# Antibody variants against a Chitinophaga HTH domain-containing protein

The target was an HTH domain-containing protein from Chitinophaga.

Target sequence: MTIDILYRLEHIDNLIRIKGTGTPDQLAHRLGMSRRSLFDYLNLMKEYGAPIKYCSHRQSYYYETEGRFMAMCTFKEEGEEINI

Starting antibody Fv, numbered sequentially along each chain: VH: QVQLVESGGGVVRPGRSLRLSCAASGFTFSDDTMNWVRQAPGKGLEWVAYISNDGSRKYYRDSVKGRFTISRDDSKNTLYLQMNSLRTEDTAVYYCARDFAEETPSGRIIIYIDVWGLGTTVTVSS VL: DIVMTQSPLSLSVTPGEPASISCRSSQSLLLVGGTNSLDWYLQKPGHSPQLLIYLGSNRFSGVPDRFSGSGSGTEYTLKISRVEAEDVGVYYCMQDKSKPPTFGQGTKLEIK

The predicted pose of the binder on its target:
């Protein structure tokens, strides 16, 4: 709902891609939110297709297949096509 | 059946210590985050402390930081609250409570406190 | 900390009549995925709290369907369609959107 949400999604995505999130509690603490709030972000990302998995040995979330989560707001001029 | 039973409450003078225990049964204790919540006489509920499932993260309300220590012993299925430098305002019934993490069929993880213990009474008076 | 304010603090209800309890938060409890991080508990006399409603409107297992939760953002309501004698106790709302989790001050429900 705010620009802060987009920055949080990008931050979580970056940490998942580098396998540097830590445990759920560590990640929530780093982001200044509750575990419930963190899982709601992760659930949202999964709903939009992010193949998020957790590895207890690495103590990190990771993407099962290579990729990145992209959340963006943009303006499109009439008649312009955007490939995503 | 999931059950939590607290013990270790009592009557003590200000400045003294108590250790509360919470015995867990009927679930895999090591999987779950655990909480202590208290209720002063005639008052509402107040969250006190929380410990992560692996014990690596502990959080406290500001008024008890530095005086209380939450811990867990997964080999004994027991949660602890070490309460030092007790004050009269710490007088309350203390409950332990489990955060349950539900995985839905669609793979969503949702969290809520589903089970509370019976409570143990701590009275701090001169 | 997010402050939770309940109203009324006490109500007396004739059996079979409806009851409504309000909870206001000092900040929005709406989560990014669209659910509300607001739970309702009942503490019956002499007992520990028990979960009624989680995430705004979801009834916990075994909770009668006469209980319902609604609301969004900063205002939430627990409704009991027909109050029964077993519904007596103190009702609490709780948020878990941000640390620390915080409770409302409670609403005592009595039978007239």
């Amino acid at each position: 709902m705010t620009i802060d949400i987009l920055y949080r999604l990008e931050h979580i995505d970056n940490l998942i891609r580098i396998k540097g999130t830590g445990t759920p509690d560590q990640l929530a603490h780093r982001l200044g939110m509750s575990r419930r709030s963190l899982f709601d972000y992760l659930n949202l990302m999964k709903e939009y297709g992010a193949p998020i998995k957790y590895c207890s040995h690495r103590q990190s979330y990771y993407y099962e297949t290579e990729g990145r989560f992209m959340a963006m707001c943009t303006f499109k001029e009439e008649g312009e096509e955007i490939n995503i | 059946q999931v059950q939590l039973v607290e013990s270790g409450g009592g009557v003590v003078r200000p400045g003294r210590s108590l250790r509360l225990s919470c015995a867990a049964s009927g679930f895999t204790f090591s999987d779950d985050t655990m909480n202590w919540v208290r209720q002063a006489p005639g008052k509402g509920l107040e969250w006190v402390a929380y410990i992560s499932n692996d014990g690596s993260r502990k959080y406290y309300r500001d008024s008890v930081k530095g005086r209380f220590t939450i811990s867990r012993d997964d080999s004994k299925n027991t949660l602890y609250l070490q309460m030092n430098s007790l004050r009269t305002e710490d007088t309350a019934v203390y409950y332990c409570a489990r955060d349950f993490a539900e995985e839905t069929p669609s793979g969503r993880i949702i969290i809520y406190i589903d089970v509370w213990g019976l409570g143990t009474t701590v009275t701090v008076s001169s | 900390d997010i402050v939770m304010t309940q109203s009324p603090l006490s109500l007396s209800v004739t059996p079979g009549e409806p009851a409504s309890i309000s909870c206001r938060s000092s900040q929005s409890l709406l989560l990014v995925g669209g659910t509300n991080s607001l739970d309702w508990y009942l503490q019956k006399p002499g007992h520990s709290p028990q979960l009624l409603i989680y995430l705004g409107s979801n009834r916990f297992s075994g909770v009668p369907d006469r209980f319902s939760g609604s609301g969004s953002g900063t205002e939430y309501t627990l409704k009991i369609s027909r109050v029964e004698a077993e519904d007596v106790g103190v009702y609490y709302c709780m948020q878990d959107k941000s640390k620390p989790p915080t409770f409302g001050q409670g609403t005592k429900l009595e039978i007239k």

Every structure here, and every gain, loss or tie, was computed rather than measured.

## 1. Light-chain p.Ser37Trp/p.Asp96Arg

Predicted affinity was far lower with light-chain p.Ser37Trp/p.Asp96Arg, so the starting design remained the parent. Ser37 in CDR-L1 had hydrogen-bonded to target Arg36, while Asp96 in CDR-L3 lay against that arginine and made a backbone hydrogen bond to target Ser34. The variant could not be placed reliably. Added bulk and positive charge beside Arg36 were both plausible causes.

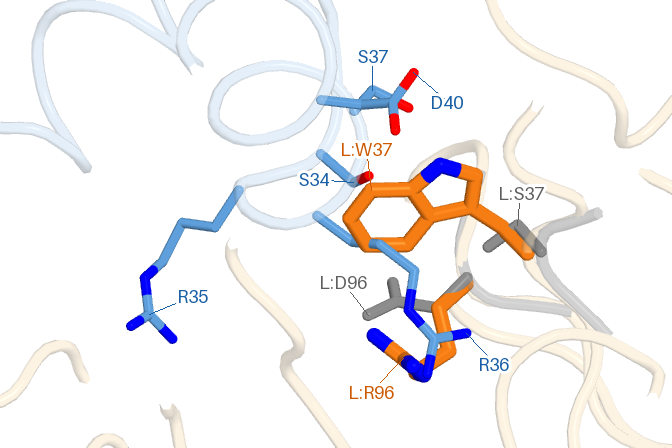
Light-chain p.Ser37Trp/p.Asp96Arg overlaid on the parent's pose, with old side chains gray, new ones orange, and target residues, including Ser34 and Arg36, blue. Here and below, any dashes link polar atoms that lie close in one sampled model; the discussion ignores those that don't recur across predictions.

## 2. Heavy-chain p.Arg57Val

Computed binding went up with heavy-chain p.Arg57Val, and this variant became the parent. The CDR-H2 arginine had rested against target Asp25, Gln26 and His29; valine retained Asp25 and Gln26. Hydrogen bonds appeared from heavy-chain Ser56 to target Gln26 and from light-chain Thr35 to target Asp40. A compact side chain may have let the loop settle better against this helix.

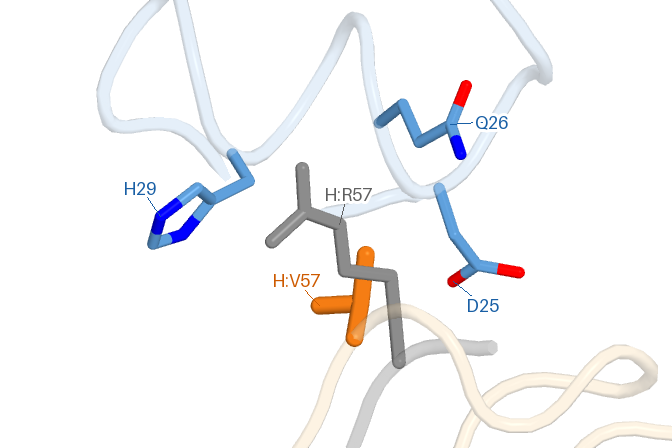
Heavy-chain p.Arg57Val beside target Asp25, Gln26 and His29.

## 3. Light-chain p.Gly33His

Light-chain p.Gly33His left predicted affinity about the same and was not kept. Histidine preserved this CDR-L1 position's backbone hydrogen bond to target Asp40, reached target Leu44 and Glu47, and hydrogen-bonded to the latter. Meanwhile, light-chain Lys97 lost its backbone bond to target Ser37, perhaps offsetting those additions.

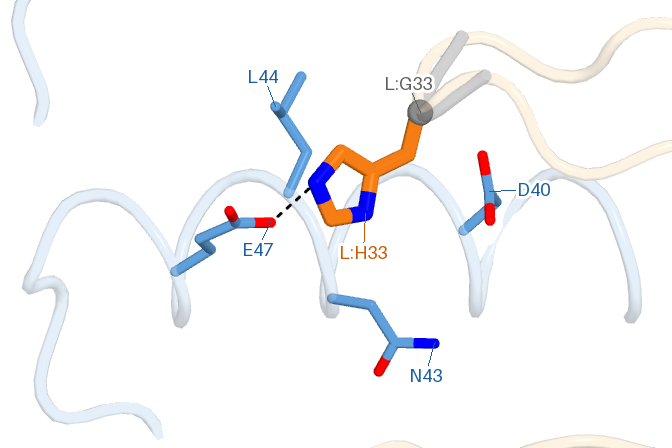
Light-chain p.Gly33His with target Asp40, Asn43, Leu44 and Glu47.

## 4. Heavy-chain p.Asp54Tyr/p.Val57Tyr

The CDR-H2 pair, heavy-chain p.Asp54Tyr/p.Val57Tyr, was inferior by the score and was dropped. Asp54 had only grazed the target, and Tyr54 found no lasting partner. Tyr57 lay against target Asp25 and His29 and hydrogen-bonded to the histidine, but heavy-chain Tyr59 lost its own hold on His29, and heavy-chain Ser56 its bond to target Gln26. The larger ring may have displaced useful neighbours.

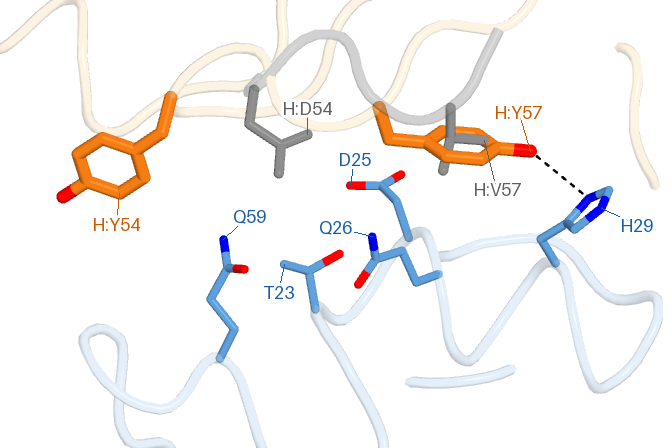
Heavy-chain p.Asp54Tyr/p.Val57Tyr with target Thr23, Asp25, Gln26, His29 and Gln59.

## 5. Heavy-chain p.Tyr50Asn/p.Gly107Asp

With heavy-chain p.Tyr50Asn/p.Gly107Asp, computed binding held level, and the parent stayed. Asn50 gave up the tyrosine's hydrogen bond to target Asp25 and its contact with target Arg35. In CDR-H3, Asp107 made a backbone hydrogen bond to target Lys46, which glycine had only brushed. Heavy-chain Ile111 also left Arg35, and light-chain Thr35 lost its bond to target Asp40. The contacts did not explain why these losses cost so little.

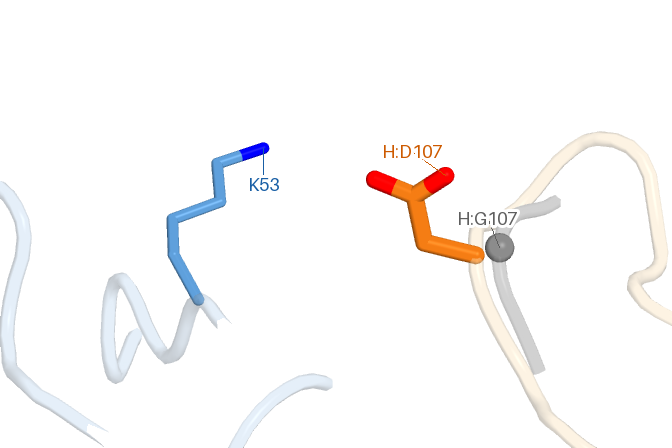
Heavy-chain p.Gly107Asp with target Lys53.

## 6. Heavy-chain p.Asp99Ile / light-chain p.Thr35Ala

Heavy-chain p.Asp99Ile / light-chain p.Thr35Ala was expected to reduce affinity and was set aside. Isoleucine removed the CDR-H3 salt bridge to target Arg35, and alanine the CDR-L1 hydrogen bond to target Asp40. Heavy-chain Tyr50 and Tyr59 also lost their bonds to target Asp25 and His29, respectively. Depriving Arg35 of its acidic partner was a likely cost, though neither swap was tested alone.

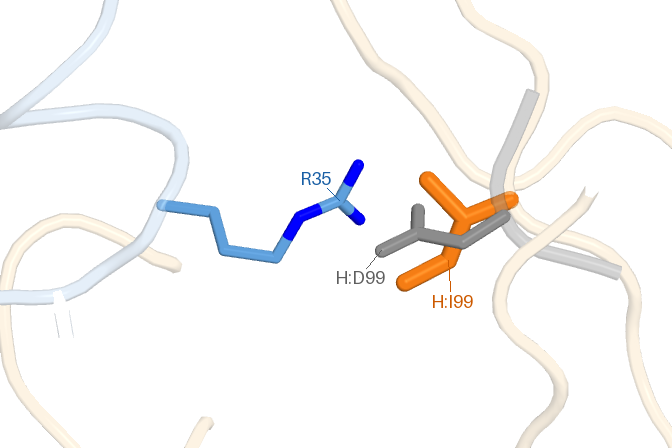
Heavy-chain p.Asp99Ile next to target Arg35.

## 7. Light-chain p.Thr35Tyr/p.Lys99Asn

Light-chain p.Thr35Tyr/p.Lys99Asn gave far higher predicted affinity, and both swaps were carried forward. In CDR-L3, Asn99 settled against target Ser34, where lysine had only skimmed the surface. Tyr35 gave up threonine's hydrogen bond to target Asp40. Heavy-chain Thr33 gained contact with target Arg35, but other interactions vanished, including the bond from heavy-chain Tyr50 to target Asp25.

These contacts did not account for so large a gain. Removing a positive charge near the target's arginines may have helped, but the credit belonged to the pair.

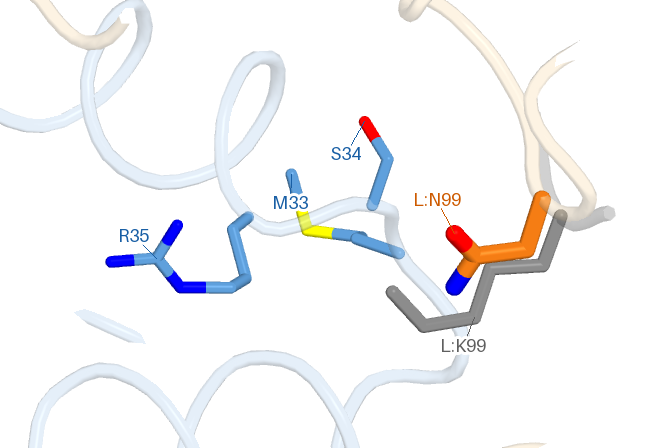
Light-chain p.Lys99Asn alongside target Met33, Ser34 and Arg35.

## 8. Heavy-chain p.Arg108Gln

Computed binding hardly moved with heavy-chain p.Arg108Gln, so the parent kept its arginine. Either residue at this CDR-H3 position rested against target Asn43, suggesting that this contact did not require a charge.

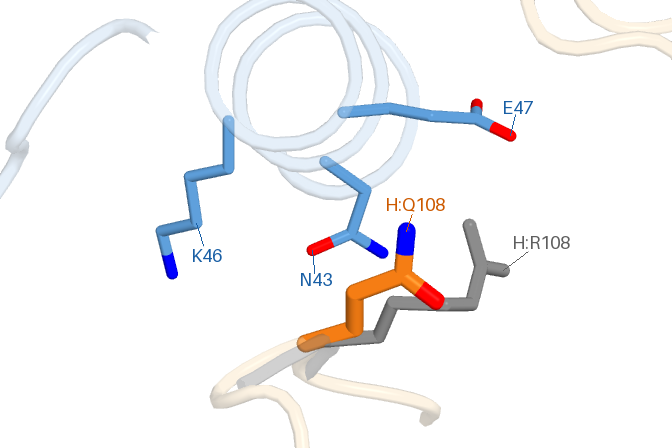
Heavy-chain p.Arg108Gln near target Asn43, Lys46 and Glu47.

## 9. Light-chain p.Lys97His

Light-chain p.Lys97His roughly tied with the parent by the score and was not adopted. The backbone hydrogen bond from this CDR-L3 position to target Ser34 survived. Main-chain bonds often tolerate a different side chain, which probably applied here.

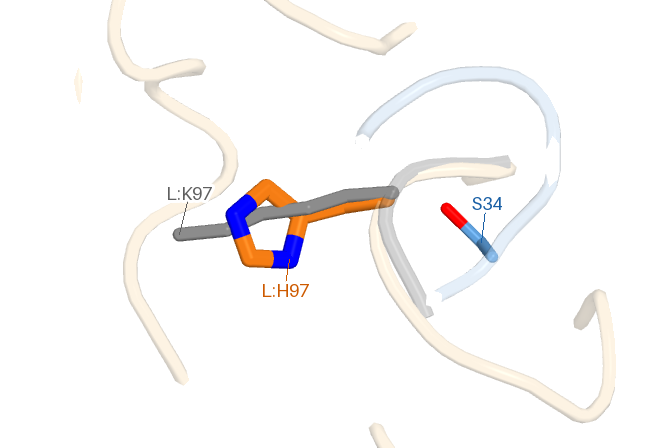
Light-chain p.Lys97His beside target Ser34.

## 10. Heavy-chain p.Gly107Ala/p.Ile110Thr

Predicted affinity was essentially unchanged by heavy-chain p.Gly107Ala/p.Ile110Thr, and neither CDR-H3 swap was retained. Ala107 maintained the backbone hydrogen bond to target Lys46. Ile110 had scarcely reached target Asn43, so little seemed lost when threonine made no stable contact.

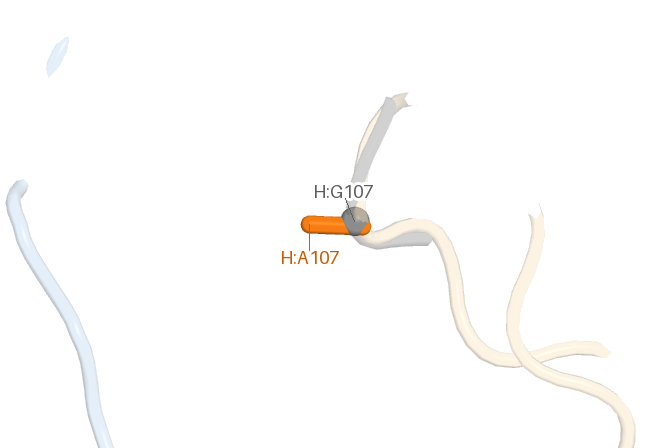
Heavy-chain p.Gly107Ala, with no target residue close enough to draw.

## 11. Heavy-chain p.Ser52Arg/p.Ile109Thr

With heavy-chain p.Ser52Arg/p.Ile109Thr, computed binding went down sharply, and the parent stood. Ser52 had sat against target Asp25, while Ile109 contacted target Phe39 and made a backbone hydrogen bond to target Asn43. No dependable bound structure emerged. Arginine may have been too large despite the nearby acid, or threonine too polar for the phenyl ring.

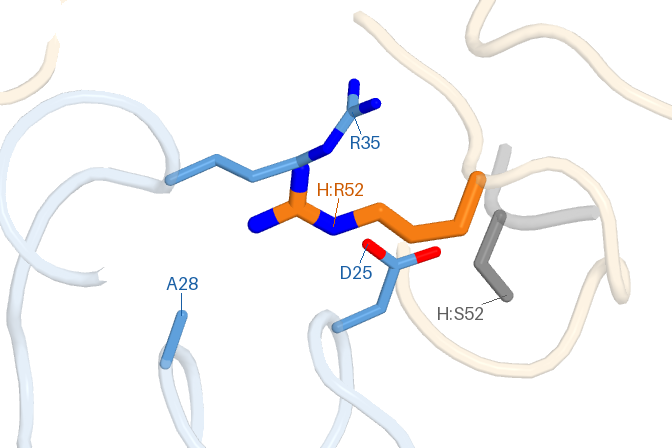
Heavy-chain p.Ser52Arg with target Asp25, Ala28 and Arg35.

## 12. Light-chain p.Tyr35Arg

Light-chain p.Tyr35Arg was expected to leave affinity much as it was, so tyrosine stayed. Like tyrosine, arginine made only glancing contact with target Asp40, forming no salt bridge despite its complementary charge. Light-chain Lys97 regained its backbone bond to target Ser37 without evident benefit.

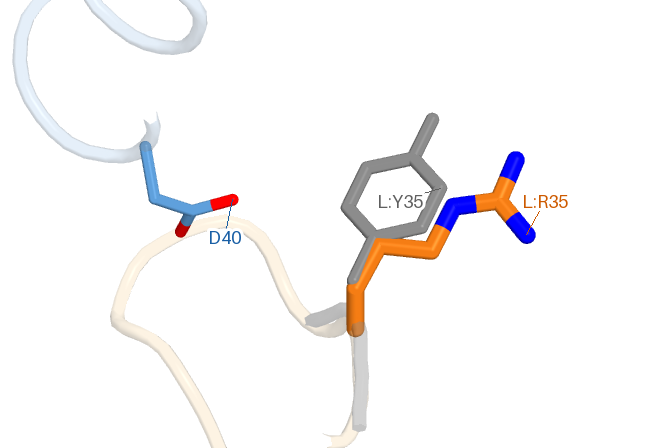
Light-chain p.Tyr35Arg near target Asp40.

## 13. Light-chain p.Ser37Asp/p.Asp39Arg

The light-chain p.Ser37Asp/p.Asp39Arg variant was far inferior by the score and was discarded. Both original CDR-L1 residues had held target Arg36, serine through a hydrogen bond and aspartate through a salt bridge. The variant's placement was too uncertain to assign contacts. Charge reversal at position 39 plausibly introduced repulsion that the new acid at 37 could not offset.

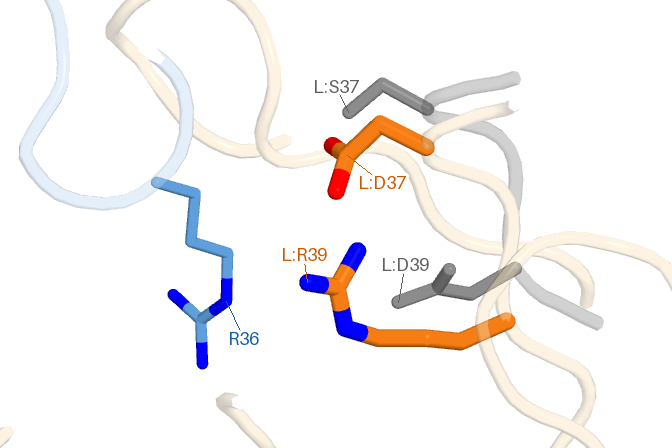
Light-chain p.Ser37Asp/p.Asp39Arg with target Arg36.

## 14. Heavy-chain p.Thr33Ala/p.Ile111Ser

Heavy-chain p.Thr33Ala/p.Ile111Ser was expected to enhance affinity and became the parent. In CDR-H1, Ala33 lost threonine's hydrogen bond to target Asp25 and most of its contact with target Arg35. In CDR-H3, Ser111 no longer pressed against target Arg35 and Arg36, but kept the backbone bond to Arg36 and the contact with target Phe39.

Heavy-chain Tyr50 traded its Arg35 contact for packing and a hydrogen bond with Asp25, and heavy-chain Asp99 added a backbone bond to Arg35. Light-chain Val32 let go of target Asp40. Together, the smaller side chains may have given neighbouring polar groups room to align.

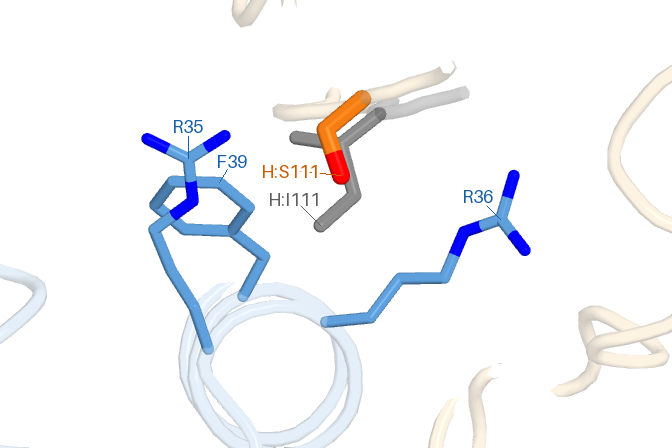
Heavy-chain p.Ile111Ser beside target Arg35, Arg36 and Phe39.

## 15. Light-chain p.Val32Ile/p.Tyr35Ser

Light-chain p.Val32Ile/p.Tyr35Ser made little difference to computed binding and was not kept. Ile32 retained valine's contacts with target Ile5 and Tyr41, adding packing and a backbone bond with target Asp40. Ser35 hydrogen-bonded to Asp40, replacing the packing and backbone bond that tyrosine made in this parent. Possibly cancelling any gain, heavy-chain Arg108 lost its salt bridge to target Glu47, and light-chain Asp96 its backbone bond to target Ser34.

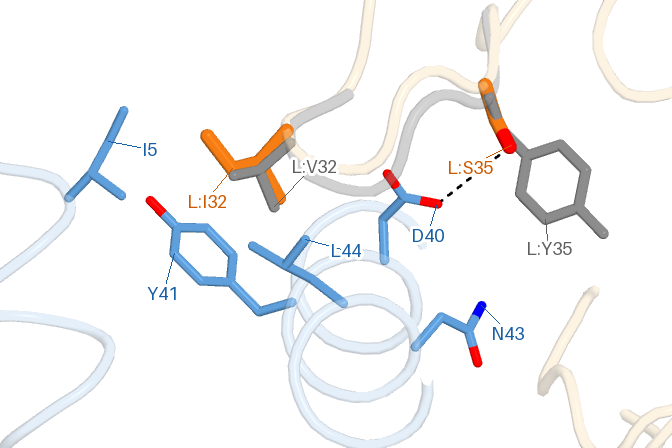
Light-chain p.Val32Ile/p.Tyr35Ser with target Ile5, Asp40, Tyr41, Asn43 and Leu44.

## The resulting design and what the predictions favored

Variant 14 was the best overall, with far higher predicted affinity than the start and a confidently modelled interface. It carried heavy-chain p.Thr33Ala/p.Arg57Val/p.Ile111Ser and light-chain p.Thr35Tyr/p.Lys99Asn.

Final sequence: VH: QVQLVESGGGVVRPGRSLRLSCAASGFTFSDDAMNWVRQAPGKGLEWVAYISNDGSVKYYRDSVKGRFTISRDDSKNTLYLQMNSLRTEDTAVYYCARDFAEETPSGRIISYIDVWGLGTTVTVSS VL: DIVMTQSPLSLSVTPGEPASISCRSSQSLLLVGGYNSLDWYLQKPGHSPQLLIYLGSNRFSGVPDRFSGSGSGTEYTLKISRVEAEDVGVYYCMQDKSNPPTFGQGTKLEIK

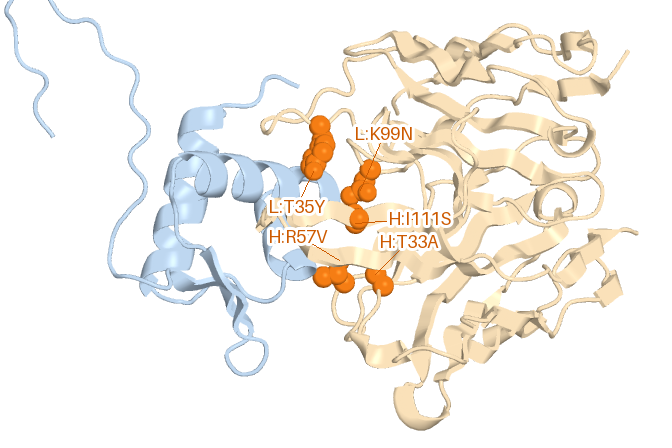
The whole final complex, with the target pale blue, the antibody pale orange and side chains that differ from the start as orange spheres.

The predictions favored acidic and polar partners for the target's adjacent arginines: heavy-chain Asp99 for Arg35, and light-chain Ser37, Asp39 and Asp96 for Arg36. Hydrophobic contacts flanked them, with heavy-chain Ile109 on target Phe39 and Leu42, and light-chain Val32 on target Ile5 and Tyr41.

Along the target helix bearing Asp25, Gln26 and His29, the preferred design had compact residues at heavy-chain 52 and 57, with heavy-chain Ser56 and Tyr59 supplying hydrogen bonds. Small residues at heavy-chain 33 and 111 were favored as a pair, as were light-chain Tyr35 and Asn99. Positions bonding through the backbone, such as heavy-chain 107 and light-chain 33 and 97, tolerated the swaps tried without improving.

The combinations to avoid, by these predictions, put bulk or positive charge around target Arg36, stripped polar partners from target Arg35 and Asp40, or brought large side chains into CDR-H2. Each warning rested on paired swaps, so none fixed the blame on a single residue.